Designing a Minibinder for a Legume Lectin Domain Protein

Our target is a legume lectin domain-containing protein from the Brassiceae. The site we are looking at is a patch of beta strands, flanked by the target's N-terminal segment and a neighboring loop.

Target sequence: MFKPMSFDKEVELFGDSKLINEGSSIQLTNSVSGSEGRVVYKEPINLSNSLSFSSYFSFSMPNETDDVMAFVMVPTSLDLGLFGNKNNNSSSALGFLFEHAKNETVVAFEFDISNRGNRARILLGKPESSEVRNLSFEGDLLMMENGGSTLSCMIDYESSLKRMMVRFRKLGTRKMLDPFFDFSVDLEELWNGGEFMVGLSSTNGNSSEEHVLHSWSFDIRHPTPVCVPPPMWMHPQPSDTSKR

Starting binder, a helical protein of 69 residues: MKKFKKKLEELLKDLSPEQREQVLKMLKEMIAGGATEEQLEFAIDYLSFRNPEEVKEELEEFLEEEEEE

Nothing here is measured at the bench; every structure and every effect on binding is a prediction. Each variant is made from the best design so far, which we call the template, and compared with it.

1. We begin with Y46->A in the binder's third helix, where the tyrosine rests against target M1, F2, Y56 and M154. Following this edit, the binder is predicted to bind far less tightly, and it can no longer be placed reliably on the target. The ring probably helps seat this design by bridging the target's N-terminus and strands. We keep the starting template.

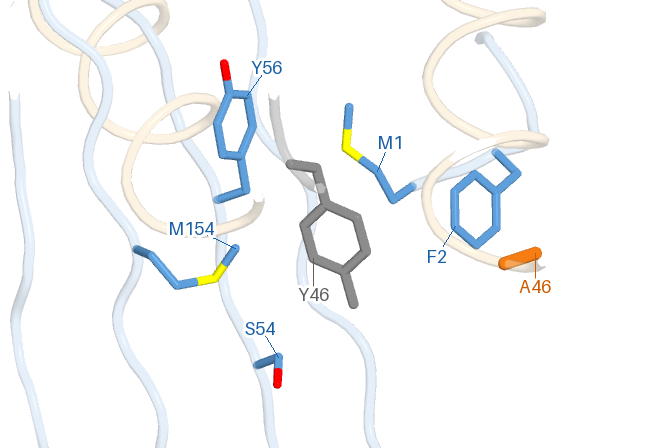
Y46->A laid onto the earlier design's pose near target M1, F2, Y56 and M154, with the old side chain gray, the new one orange and target residues blue. The close-ups each come from a single predicted structure, whose polar contacts are dashed; only those that persist from model to model count as bonds in the text.

2. K7->M changes a first-helix lysine that only grazes target L171 and G172. Swap it in and we end up with a stronger predicted binder. The methionine settles against target G172, and the binder's own K3 now meets target L171. An uncharged, flexible chain plausibly suits this loop, which has several basic residues nearby. This becomes the template.

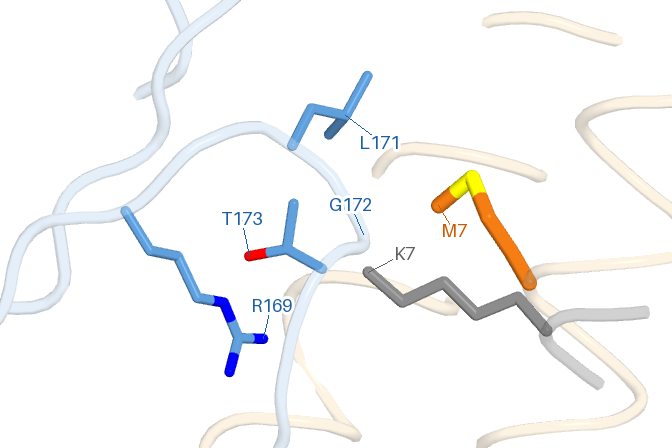
K7->M beside target R169, L171, G172 and T173.

3. F42->Q replaces a third-helix ring lying against target S58, L171, H214 and S215. The variant's predicted engagement with the target remains about steady. Glutamine keeps only the contact with target S215, but adds a hydrogen bond to it, which may offset the lost packing. The template stays.

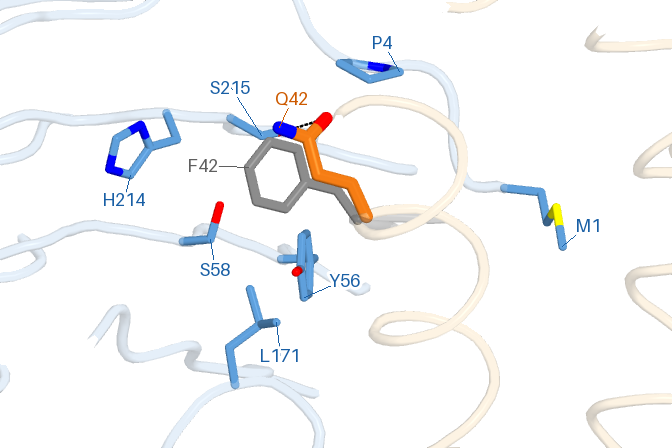
F42->Q among target Y56, S58, L171, H214 and S215.

4. M7->V + A43->E alters the methionine on target G172 and a third-helix alanine on target F2. The pair may render the binder less potent, according to the model. Valine scarcely reaches G172, glutamate trades F2 for a salt bridge with target K3, and the binder shifts, losing the bridge between its R50 and target D156. Either edit could be responsible, and we keep neither.

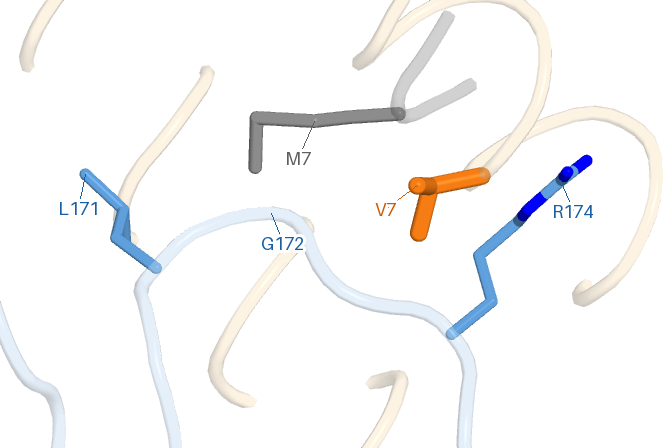
M7->V near target L171, G172 and R174.

5. Now take L47->F, at a third-helix leucine touching target F2. This edit weakens predicted binding. Although larger, phenylalanine hardly contacts F2, and binder R50 comes away from target M154. The rigid ring probably fits this spot less well than leucine, which we retain.

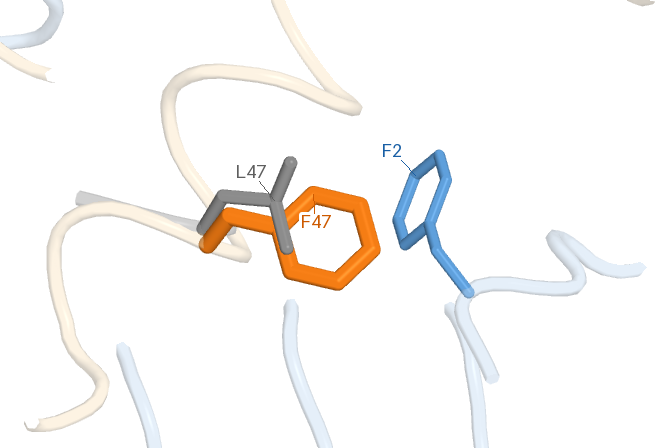
L47->F next to target F2.

6. G33->A + S48->A changes a second-helix glycine that brushes target P4 and a third-helix serine hydrogen-bonded to target R169. Following these edits, the binder is expected to bind about as tightly as the template. Its A33 makes no lasting contact and its A48 loses the hydrogen bond, while its F49 picks up target C153 and F168. The serine's bond seems dispensable, or compensated. The template is unchanged.

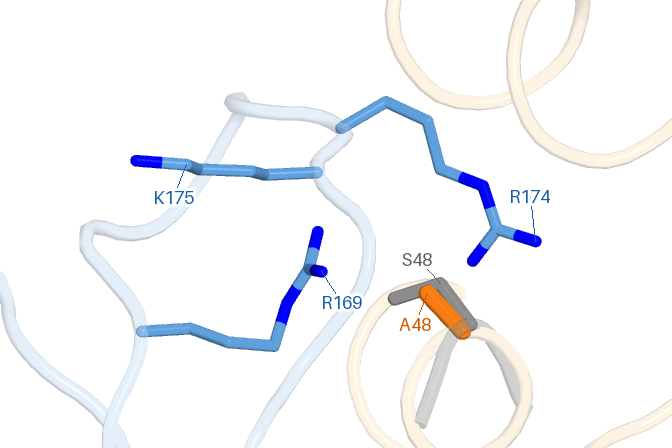
S48->A near target R169, R174 and K175.

7. Q19->E adds a negative charge in the second helix, at a residue with no stable target contact. Swap it in and the design ends up, in the model, binding much like the template. The glutamate does not engage the target either, which probably explains the indifference. We stay with glutamine.

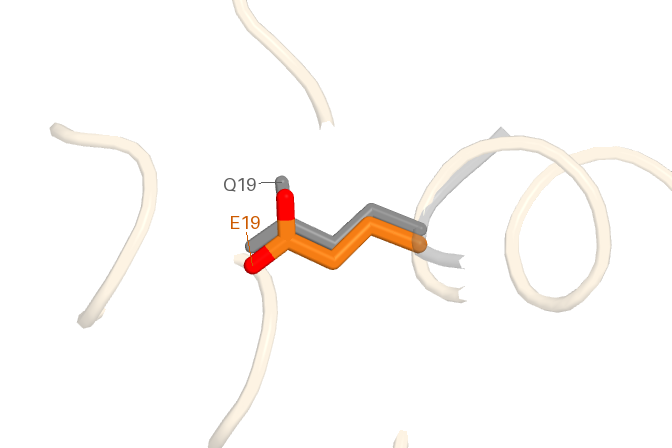
Q19->E, with no target residue close enough to be drawn.

8. A35->V enlarges a binder loop residue that lightly touches target P4. This variant's modelled engagement fades. Valine finds no steady partner, and binder K3 loses target L171. The branched side chain might disturb the loop, but the contacts offer no clear explanation. We set it aside.

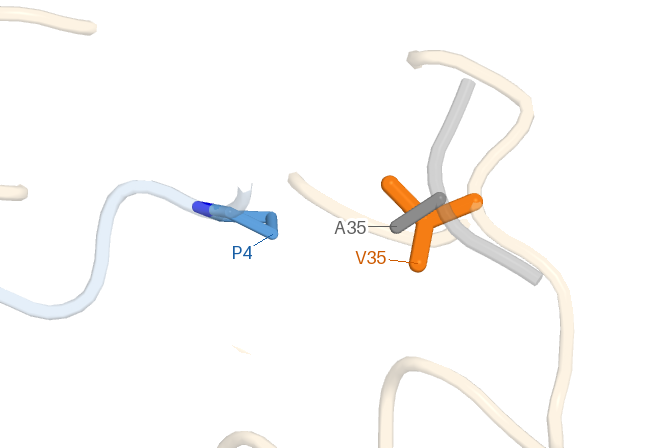
A35->V beside target P4.

9. A35->L + F49->I combines that loop position near target P4 with a third-helix ring lying across target Y56, S152, M154, R167 and R169. Together they may render the binder far less potent, the prediction says. Leucine does reach P4, but isoleucine loses S152 and R167, and the binder moves. Losing the broad ring is a plausible cause, though we cannot separate the edits. Both are dropped.

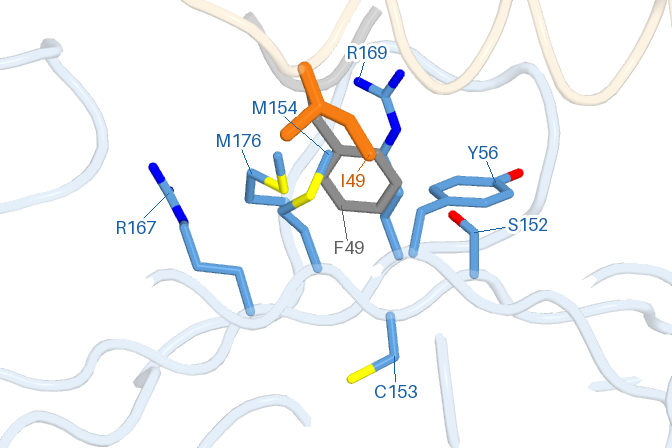
F49->I among target Y56, S152, M154, R167 and R169.

10. R50->Y sits in the loop after the third helix. The arginine hydrogen-bonds to target S54, leans on M154 and forms a salt bridge with D156, while lying near the like-charged target R167. The edit weakens computed binding. Tyrosine keeps the S54 and M154 contacts and hydrogen-bonds to D156, so a neutral bond seems a poor substitute for the charge pair. Arginine stays.

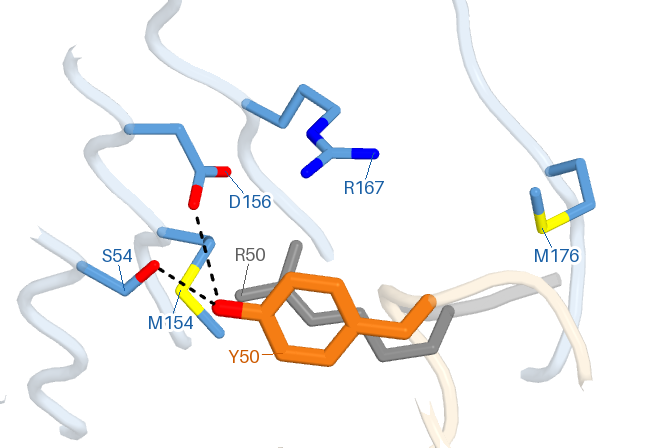
R50->Y near target S54, M154, D156 and R167.

11. M26->F + A35->V changes a second-helix methionine on target F2 and the alanine beside target P4. Following these edits, the binder is predicted to bind less tightly. Neither new side chain holds a target contact. Since A35->V is unfavorable alone, we cannot assign the loss to the phenylalanine. The template stands.

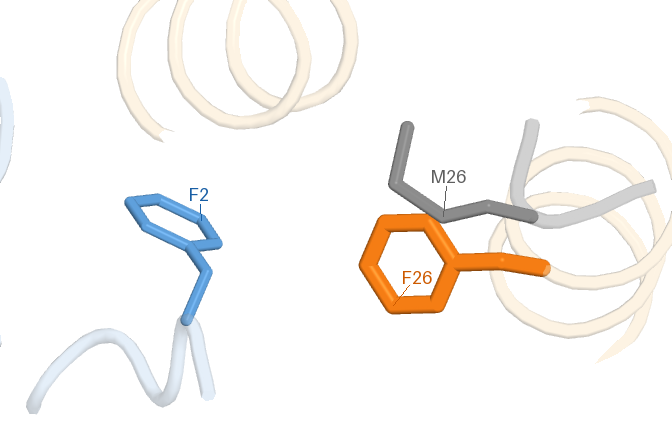
M26->F near target F2.

12. F42->M returns to the binder ring on target S58, L171, H214 and S215. Swap in methionine and predicted binding ends up about level with the template. It gives up L171, keeps the others and reaches target F2, while binder E38 hydrogen-bonds to target H214. A long, flexible chain can apparently cover similar ground. We keep phenylalanine.

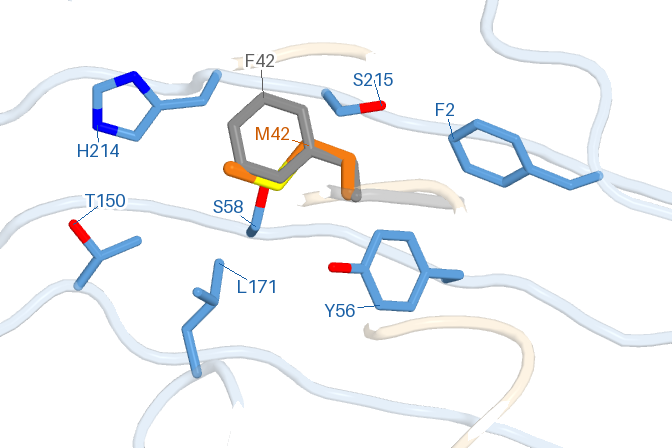
F42->M among target F2, S58, L171, H214 and S215.

13. F49->Y adds a hydroxyl to the binder ring on target Y56, S152, M154, R167 and R169. The variant's predicted engagement intensifies. Tyrosine preserves that packing and gains hydrogen bonds to the side chain and backbone of target S152, along with a backbone hydrogen bond involving R167. The likely benefit is polar anchoring without giving up the ring. This is our new template.

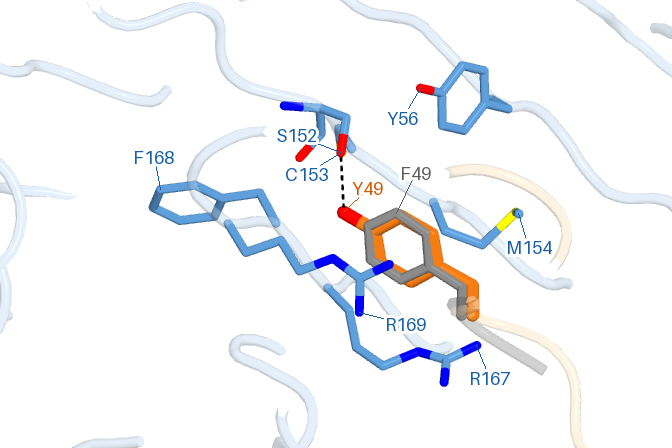
F49->Y among target Y56, S152, M154, R167 and R169.

14. On this template we try Y46->A, removing the ring that contacts target M1, F2, Y56 and M154. The model suggests the edit may render the binder less potent. Alanine retains M1 and Y56, but the binder shifts, and its M30 and A43 lose target F2. The ring probably helps hold that N-terminal segment against the binder. We leave the template as it is.

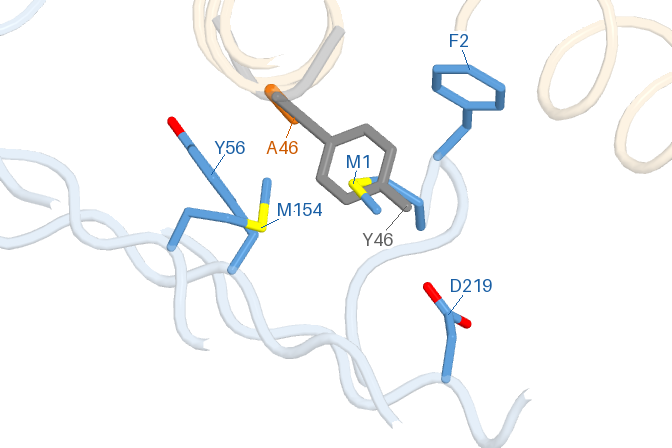
Y46->A near target M1, F2, Y56 and M154.

15. Y46->A + S48->Y removes the same ring and also replaces the serine bonded to target R169. This pair strengthens predicted binding. Binder A46 again touches target M1 and Y56, while binder Y48 lies along target R169, G172, T173 and R174, making backbone hydrogen bonds with both arginines. Binder D45 loses its salt bridge to target R169 but bonds to the backbone of G172. Because Y46->A alone is unfavorable on this template, the gain points to S48->Y, probably through its grip on the target loop. Both edits enter the template.

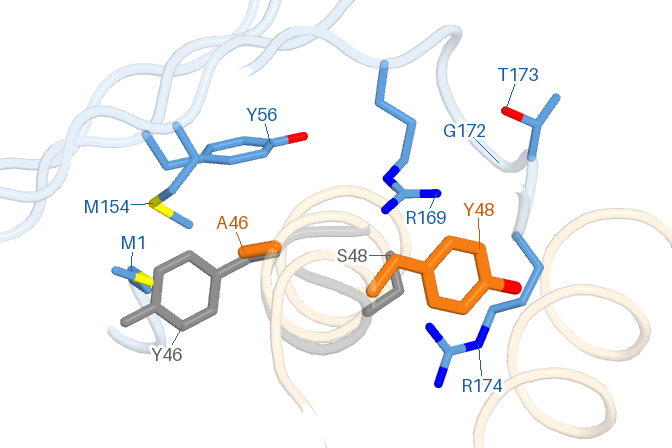
Y46->A + S48->Y with target M1, Y56, R169, G172, T173 and R174.

16. F42->A trims the binder ring that now touches target Y56, S58, L171, H214 and S215. Following this edit, the binder is expected to bind far less tightly, and the model finds no dependable placement for it. Glutamine and methionine are tolerated on an earlier template, so alanine may simply be too small, though the missing ring at binder position 46 could also matter. We discard it.

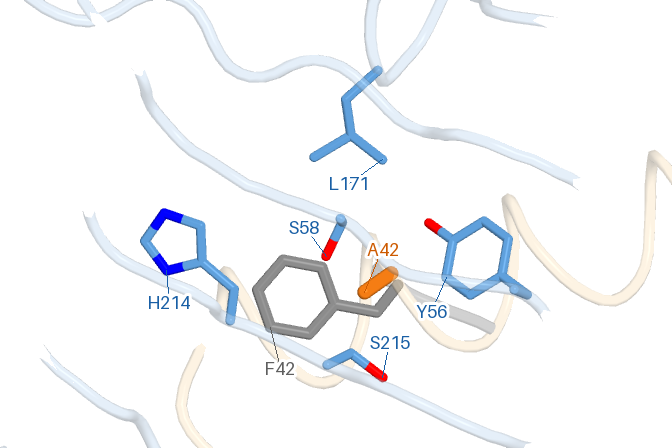
F42->A among target Y56, S58, L171, H214 and S215.

The best design overall is variant 15, carrying K7->M + Y46->A + S48->Y + F49->Y. It is predicted to bind far better than the start, with a confidently modelled interface.

Final sequence: MKKFKKMLEELLKDLSPEQREQVLKMLKEMIAGGATEEQLEFAIDALYYRNPEEVKEELEEFLEEEEEE

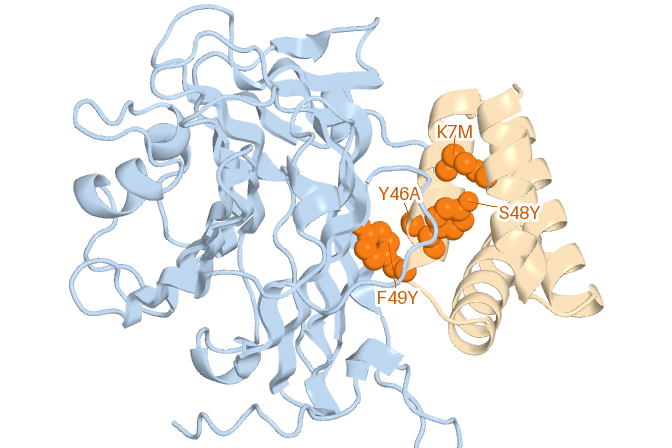
The whole final complex, with the target pale blue, the binder pale orange and side chains that differ from the start as orange spheres.

So what does this target want? The predictions favor an interface carried by the binder's third helix. Tyrosine at 49 covers the strands and bonds to target S152, and tyrosine at 48 lies along the target's R169 to R174 stretch. Position 42 calls for a substantial side chain, with phenylalanine, methionine and glutamine about equal where compared. Binder D45 bonds to target Y56 and S152, though no variant tests it.

Around that helix, the predictions favor methionine at binder position 7 against the target loop and arginine at 50 opposite target D156. Target F2 sits among binder M26, M30, A43, L47, L59 and F62. The predictions argue against alanine at binder position 42, phenylalanine at 47, valine at 35 and tyrosine at 50. They also discourage alanine at 46 unless tyrosine at 48 accompanies it, and whether tyrosines at both positions would do better remains untested.